The target is a DUF2460 domain-containing protein, or possibly one domain of it. The binding site is made mostly of loops, with some strand and a little helix.

Target sequence: MEKLKKFPRIKSLAWKSSKMQHWDTKSKRSGSGRVRTMTTWRYPQYTITTEFAYLKPEEYKKMMGFVSQIQGGTEPFLWLDPEDNEEKGIILGKGSQGEWQAVRRFGDYTEPVAYVDNVKLYADGVPVENVTVDGGTIRTSDAVSPDAVITADYTYYWKVLLSGDFTAELEYKDVYKSKSFKLVTVQ

The binder is a 67-residue minibinder that starts as: GPPLTAAERKERREDRASKRIYDFRDKLYDDPNVKNPKEAKEIMIAKVQKIVAEEAEVEEREYRRQQ

Backbone model:
Amino acid sequence: MEKLKKFPRIKSLAWKSSKMQHWDTKSKRSGSGRVRTMTTWRYPQYTITTEFAYLKPEEYKKMMGFVSQIQGGTEPFLWLDPEDNEEKGIILGKGSQGEWQAVRRFGDYTEPVAYVDNVKLYADGVPVENVTVDGGTIRTSDAVSPDAVITADYTYYWKVLLSGDFTAELEYKDVYKSKSFKLVTVQ
Amino acid sequence: GPPLTAAERKERREDRASKRIYDFRDKLYDDPNVKNPKEAKEIMIAKVQKIVAEEAEVEEREYRRQQ
């Protein structure tokens, strides 16, 4: 099983310029004029539009190489979103579960995340030492109380596909500017 | 010795400008007080234009001084 690649680390980086939330909503208008709606999606799809302000030649080569490695929009990869990448004190469940799905929270809404890093796990506020992480699944070999409230701190990534092409243009000697590019979240 | 060619002057000017551009970019994008990515991008675009113009002006003065 192949491990997902991470988007390249480039200083002063791809800044998120927008994030669009999309749902597959079905709408029908009744004979009375009332609109009825439904969806079969449990979670939305996000489209992230971003760009690099400027790339050094080595950063340009790193990006072009990365796009080739993922074969354009073919292979999903992990995006560390500059603004949406951290959870602190997030409730994951109870000690009896033995393993916990990492989530990200928007107000009262949560959704699963595909990959987490820098995980700190707590059982009723007491640190859990032996933590194993597999993508977005958190486990421990430590004995924890079945009734303990499990919380965590972590950095999370977005699992995305490149939508469309990545284009960069030489604007000035050794100064590249990217066009906007889109990342679409996937499960 | 012989004066720099037009191509050599262009290379020197562009190398100085590129270095200044990246030094500024790193400072700007590492600034924890930069909260608006669109504003940071606009600042960066304006700064690049200014740096390029300034280095072209410096090159022109140096060239005229050699004449």

All structures and outcomes here are model predictions, with no experiment behind them.

The binder's first helix lies against target Ser12, Tyr54 to Lys56, Glu59 and Tyr172 to Val175. Its second helix meets target Trp15, Glu51, Tyr54 and Tyr172. Each variant is built on the current lead, initially the starting design, and compared with it. Edited residues always belong to the binder.

What happens with leucine in place of Glu14, glutamate in place of Tyr22 and methionine in place of Tyr29? The variant is predicted to bind more weakly and has no reliable pose. In the lead, all three positions touch the target, Tyr22 most extensively. Glutamate there would bring negative charge near target Asp174, though the edits cannot be judged separately.

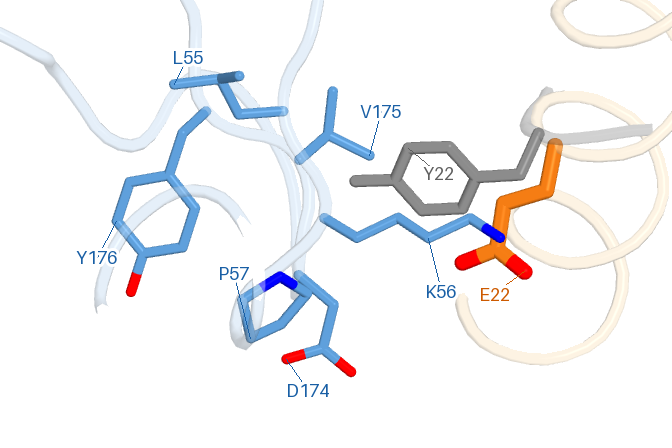
Glutamate in place of Tyr22, laid onto the earlier pose near target Leu55, Lys56, Asp174 and Val175, with the old side chain gray, the new one orange and target residues blue. These views use one predicted model apiece and draw its polar contacts as dashes; only those that persist from model to model count as bonds in the text.

What about asparagine in place of Glu14, on its own? The modelled interface deteriorates, and the binder's placement becomes uncertain. Glu14 rests against target Tyr172 and Lys173. Asparagine is shorter and may not reach them as well.

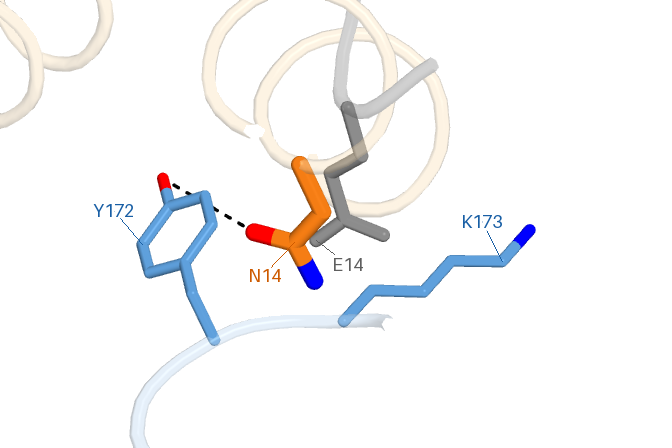
Asparagine in place of Glu14, with target Tyr172 and Lys173.

How does the binder fare with glutamate in place of Arg13, leucine in place of Tyr29 and valine in place of Asn36? It comes out behind in the prediction, without a dependable pose. Arg13 only grazes target Tyr172, Tyr29 touches target Ser12, and loop residue Asn36 has no lasting contact. These contacts do not single out a cause.

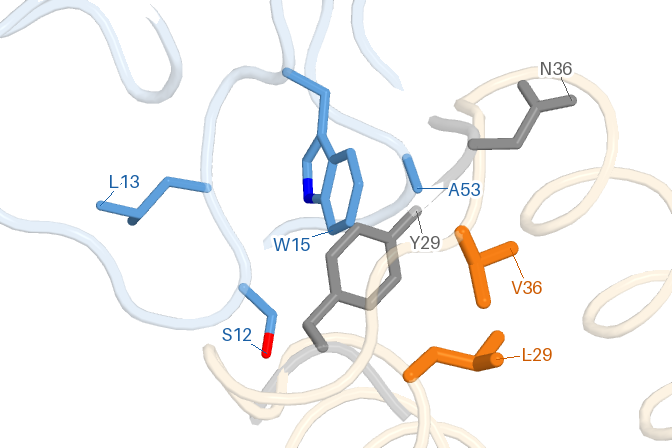
Leucine in place of Tyr29 and valine in place of Asn36, laid onto the earlier pose with target Ser12, Leu13 and Trp15.

What does phenylalanine in place of Tyr22 do? The variant is predicted to bind far more tightly and becomes the current lead. Tyrosine hydrogen-bonds to the backbone of target Leu55 and Asp174. Phenylalanine gives up those bonds, stays against Leu55, Lys56 and Val175, and adds Tyr54. Burying a hydroxyl means stripping away its water, so a plain ring probably settles here at lower cost.

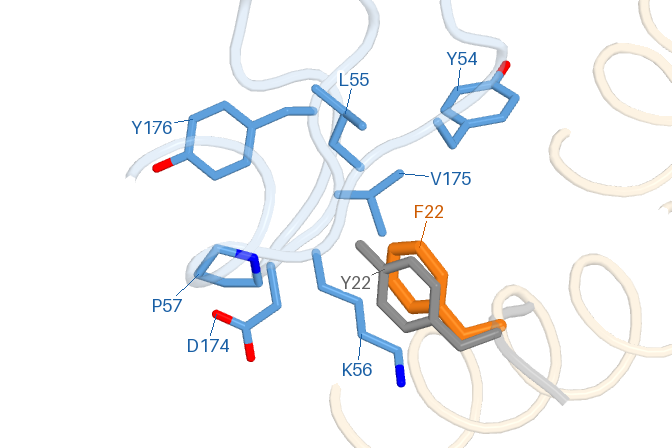
Phenylalanine in place of Tyr22, among target Tyr54, Leu55, Lys56, Asp174 and Val175.

What follows from valine in place of Arg25 and isoleucine in place of Tyr29? The modelled interface deteriorates sharply, leaving no trustworthy pose. Arg25 forms a salt bridge with target Glu59 and a hydrogen bond to the Tyr54 backbone, and valine can supply neither. Tyr29's ring, which touches target Ser12, Trp15 and Ala53, goes too, so both edits may contribute.

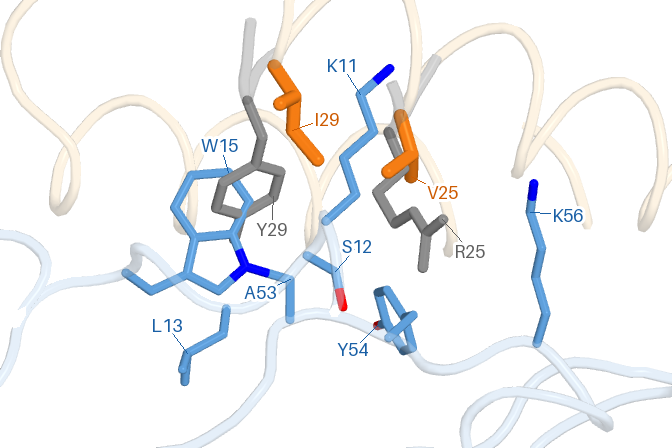
Isoleucine in place of Tyr29 and valine in place of Arg25, with target Ser12, Trp15, Ala53 and Tyr54.

And valine in place of Ala17 with glutamate in place of Phe22? This variant comes out far behind in the prediction and cannot be placed with confidence. Glutamate puts a charge where the ring met largely nonpolar surface, a likely penalty. Valine may also crowd target Tyr172, which Ala17 already touches.

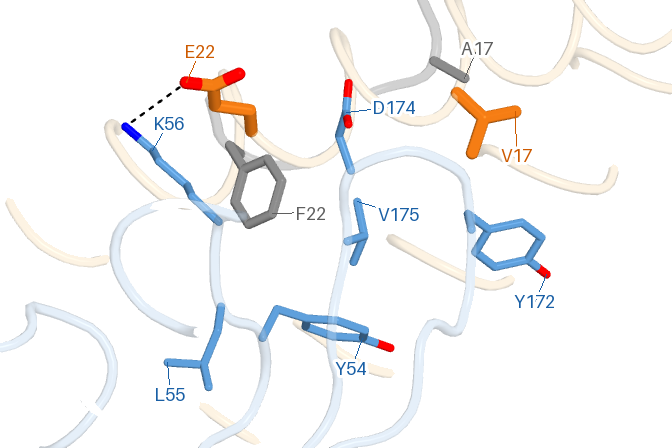
Glutamate in place of Phe22 and valine in place of Ala17, with target Tyr54, Leu55, Tyr172 and Val175.

What is the effect of histidine in place of the binder's Glu59? Predicted binding is about the same, and the lead stays. Neither side chain, on the second helix, keeps contact with the target. Binder Lys41 picks up a contact with target Trp15, to no evident benefit.

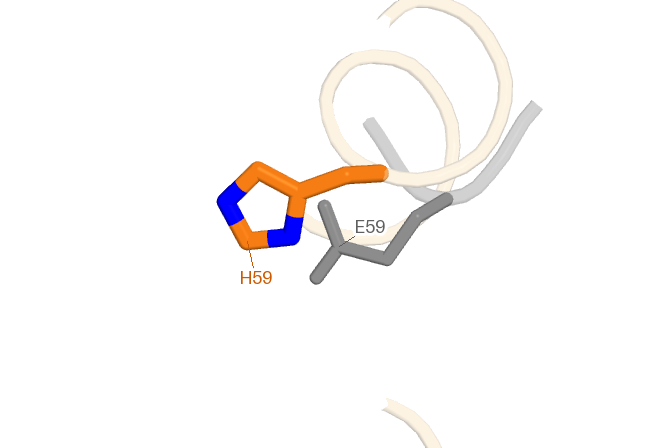
Histidine in place of binder Glu59, with the old binder laid onto the new pose and no target residue near enough to draw.

How about glutamate in place of Arg25, threonine in place of Val34 and isoleucine in place of Val48? Binding is predicted to be far weaker, and no clear pose emerges. Reversing the charge at position 25 would turn attraction to target Glu59 into repulsion. That is a plausible cause, but Val48 touches target Tyr54, so its edit could matter too. Val34 lies in the loop, without steady target contact.

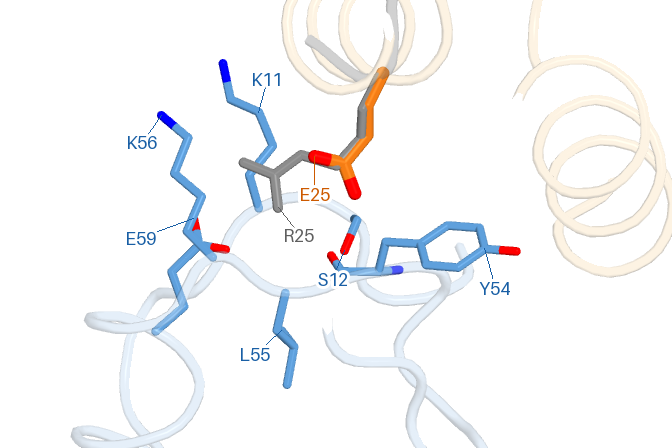
Glutamate in place of Arg25, laid onto the earlier pose with target Tyr54, Lys56 and Glu59.

What comes of tyrosine in place of Glu14 and glutamate in place of Lys35? The modelled interface deteriorates. Tyrosine still touches target Tyr172 and Lys173, and loop position 35 stays clear of the target. Binder Lys41 gains contact with Trp15, but binder Asp15 loses its salt bridge to Lys173, perhaps because the bulky ring disturbs that lysine.

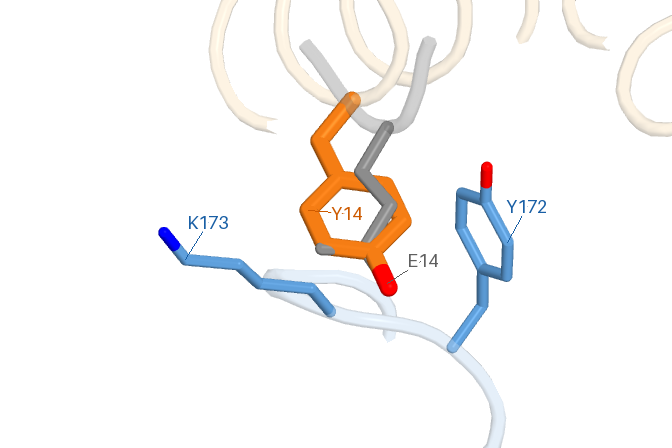
Tyrosine in place of Glu14, with target Tyr172 and Lys173.

What happens with leucine in place of Tyr29 and arginine in place of Ala40? The variant comes out ahead in the prediction and is the new lead. Position 29 trades target Trp15 and Ala53 for Lys11 and Leu13, keeping Ser12. Position 40 also moves from Trp15 to Leu13, while binder Pro37 loses its hold on Trp15. Leucine and arginine's long stem may jointly cover the nonpolar Leu13. Leucine at 29 appeared earlier in a variant that fell behind, so the accompanying edits seem to matter.

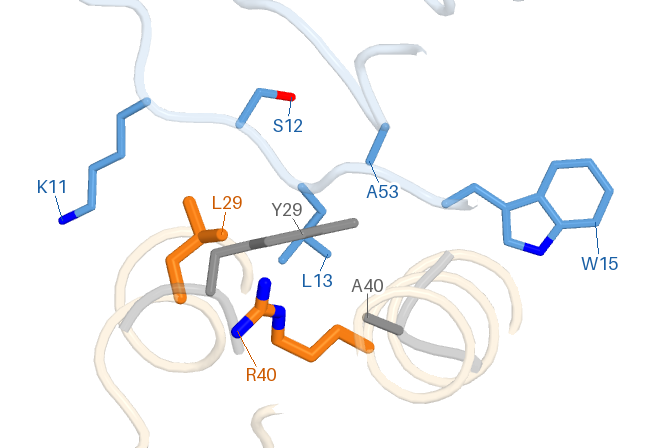
Leucine in place of Tyr29 and arginine in place of Ala40, with target Lys11, Ser12, Leu13 and Trp15.

What about histidine in place of Leu29 and lysine in place of Met44? The variant is predicted to bind far more weakly, and its pose is unresolved. Both original residues touch target Leu13, and Met44 also meets Tyr54. Polar replacements probably spoil this hydrophobic patch, though their shares are unknown.

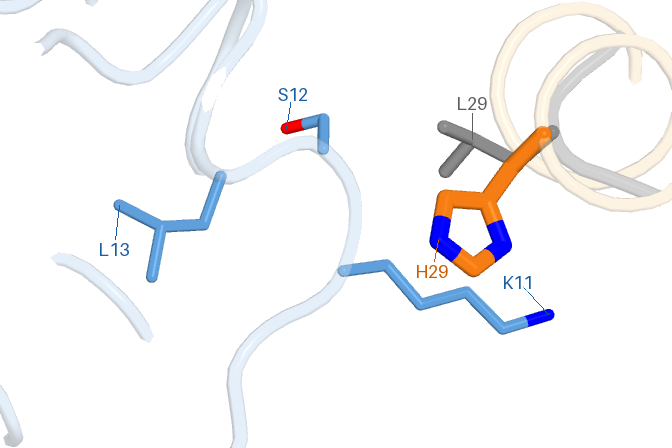
Histidine in place of Leu29, with target Lys11, Ser12 and Leu13.

How does the design respond to methionine in place of Arg13 and glutamine in place of Glu14? It comes out behind in the prediction. Position 13 still only brushes target Tyr172, glutamine keeps Tyr172 and Lys173, and binder Glu11 gains a salt bridge to Lys173. The contacts do not account for the decline.

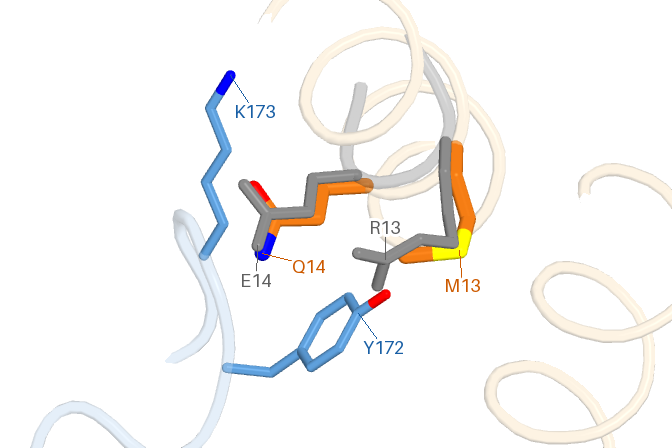
Glutamine in place of Glu14 and methionine in place of Arg13, with target Tyr172 and Lys173.

What do lysine in place of Arg25 and glutamate in place of Pro37 bring? The modelled interface deteriorates greatly. Lysine keeps the hydrogen bonds that Arg25 now makes to the backbone of target Lys11 and Tyr54, but loses the Glu59 salt bridge. Binder Leu29 also slips off Ser12, while position 37 remains marginal. Arginine's longer, forked end may be needed to reach backbone and acid together, although the proline edit could contribute.

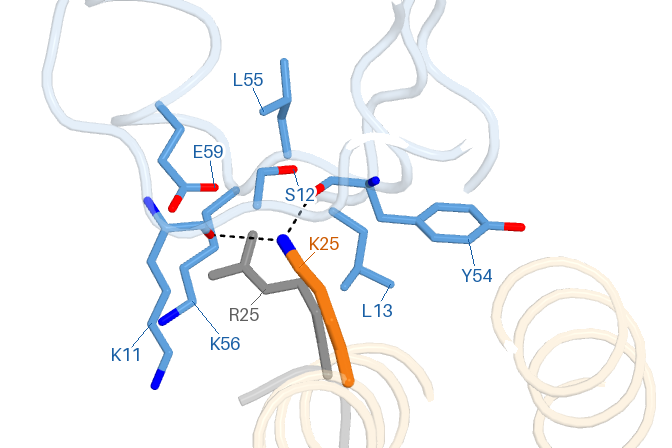
Lysine in place of Arg25, with target Lys11, Tyr54 and Glu59.

And glutamate in place of Lys50? The prediction is essentially unchanged, so the lead stands. Neither residue has a steady target contact from this spot on the second helix, which probably explains why reversing the charge matters so little.

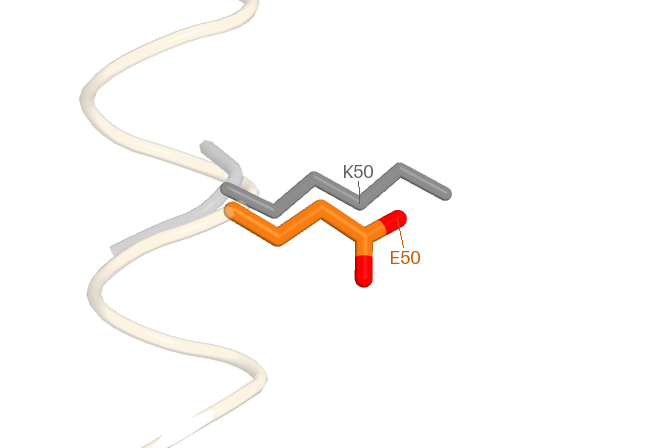
Glutamate in place of Lys50, with no target residue close enough to show.

What results from tyrosine in place of Leu29 and lysine in place of Arg40? Predicted binding is weaker. Tyrosine touches target Ser12 and Trp15, and binder Pro37 returns to Trp15, but neither edited position now reaches Leu13. This suggests that covering Leu13 is worth more than the regained Trp15 contacts.

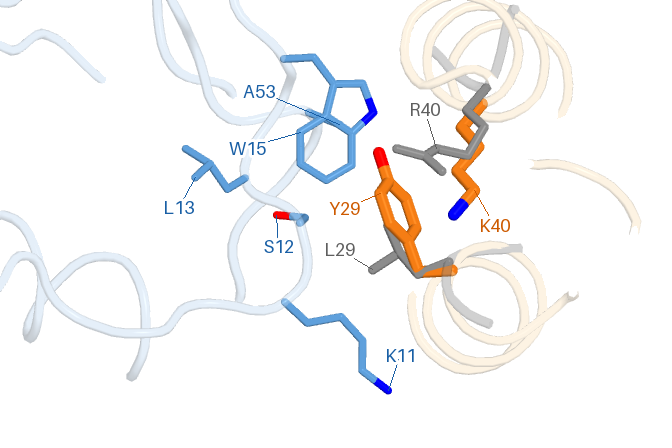
Tyrosine in place of Leu29 and lysine in place of Arg40, with target Ser12, Leu13 and Trp15.

What does methionine in place of Arg13 do alone? The variant comes out behind in the prediction. Both side chains hardly reach target Tyr172, while binder Glu11 gains a salt bridge to Lys173 and binder Leu29 a contact with Trp15. The contacts offer no explanation, but this edit could account for the earlier decline when it was paired with glutamine at 14.

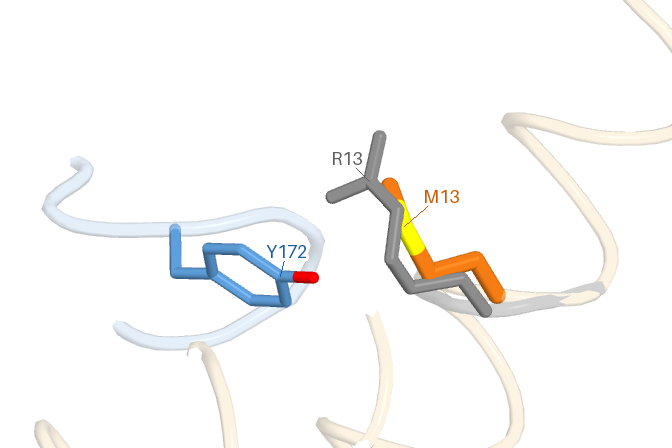
Methionine in place of Arg13, with target Tyr172.

How about lysine in place of Arg25, arginine in place of Lys41 and glutamine in place of Ile45? The modelled interface deteriorates. Lys25 keeps the bond to the target's Tyr54 backbone but loses Lys11 and Glu59, and binder Leu29 again leaves Ser12. Arg41 retains the salt bridge to target Glu51 while dropping Trp15, and position 45 stays peripheral. The repeated loss of the Glu59 bridge points toward position 25 without isolating it.

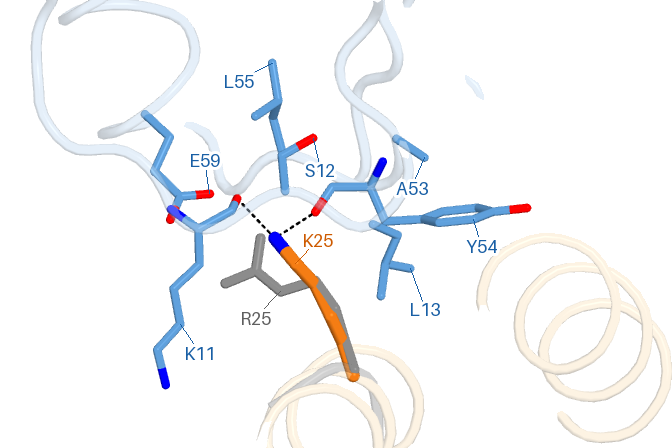
Lysine in place of Arg25, with target Lys11, Tyr54 and Glu59.

What happens with glutamine in place of Glu14, isoleucine in place of Val52 and glutamate in place of Tyr63? The variant is predicted to bind more tightly and takes the lead. Gln14 keeps target Tyr172 and Lys173, Ile52 stays on Tyr172, and position 63 remains off the interface. Binder Glu55 now touches Tyr172, Ser18 hydrogen-bonds to the Lys173 backbone and Glu11 forms a salt bridge with that lysine, while Phe22 loses contact with Asp174. The larger isoleucine may fit Tyr172 more snugly, but no edit can be credited alone.

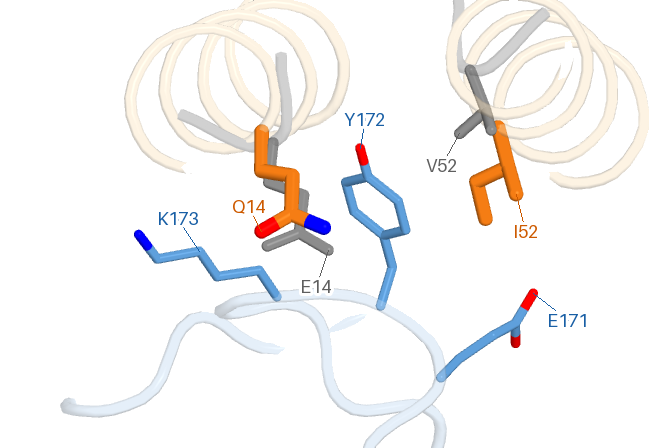
Glutamine in place of Glu14 and isoleucine in place of Val52, with target Glu171, Tyr172 and Lys173.

That variant is the best overall, far ahead of the start in the prediction and with a confidently modelled interface. It carries forward Gln14, Phe22, Leu29, Arg40, Ile52 and Glu63.

Final sequence: GPPLTAAERKERRQDRASKRIFDFRDKLLDDPNVKNPKERKEIMIAKVQKIIAEEAEVEEREERRQQ

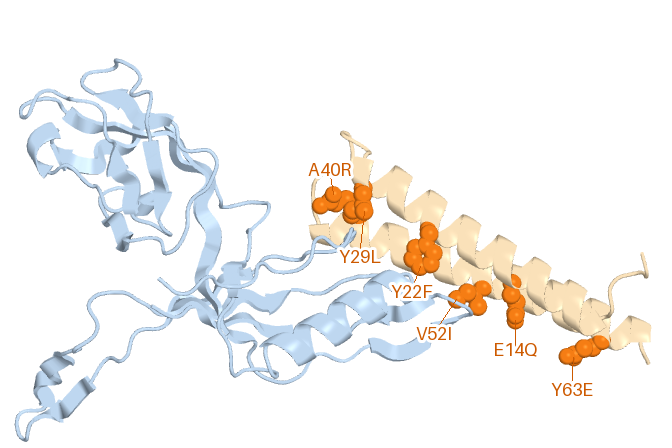
The final complex, with the target pale blue, the binder pale orange and side chains that differ from the start as orange spheres.

What does this target want from a binder? The predictions most clearly favor phenylalanine at binder position 22, against target Tyr54, Leu55, Lys56 and Val175. They also favor arginine at 25, linking target Glu59 with the backbone of Lys11 and Tyr54, and Leu29, Arg40 and Met44 together around target Leu13. The best design surrounds target Tyr172 with Gln14, Ala17, Ile52 and Glu55. It pairs binder Glu11 and Asp15 with target Lys173, binder Asp26 and Asp30 with target Lys11, and binder Lys41 with target Glu51.

The predictions argue against asparagine at 14 and methionine at 13. On evidence from combined edits, they also disfavor glutamate at 22, replacing Arg25 even with lysine, and histidine at 29 together with lysine at 44. Binder positions 50 and 59, away from the target, tolerate the substitutions tried.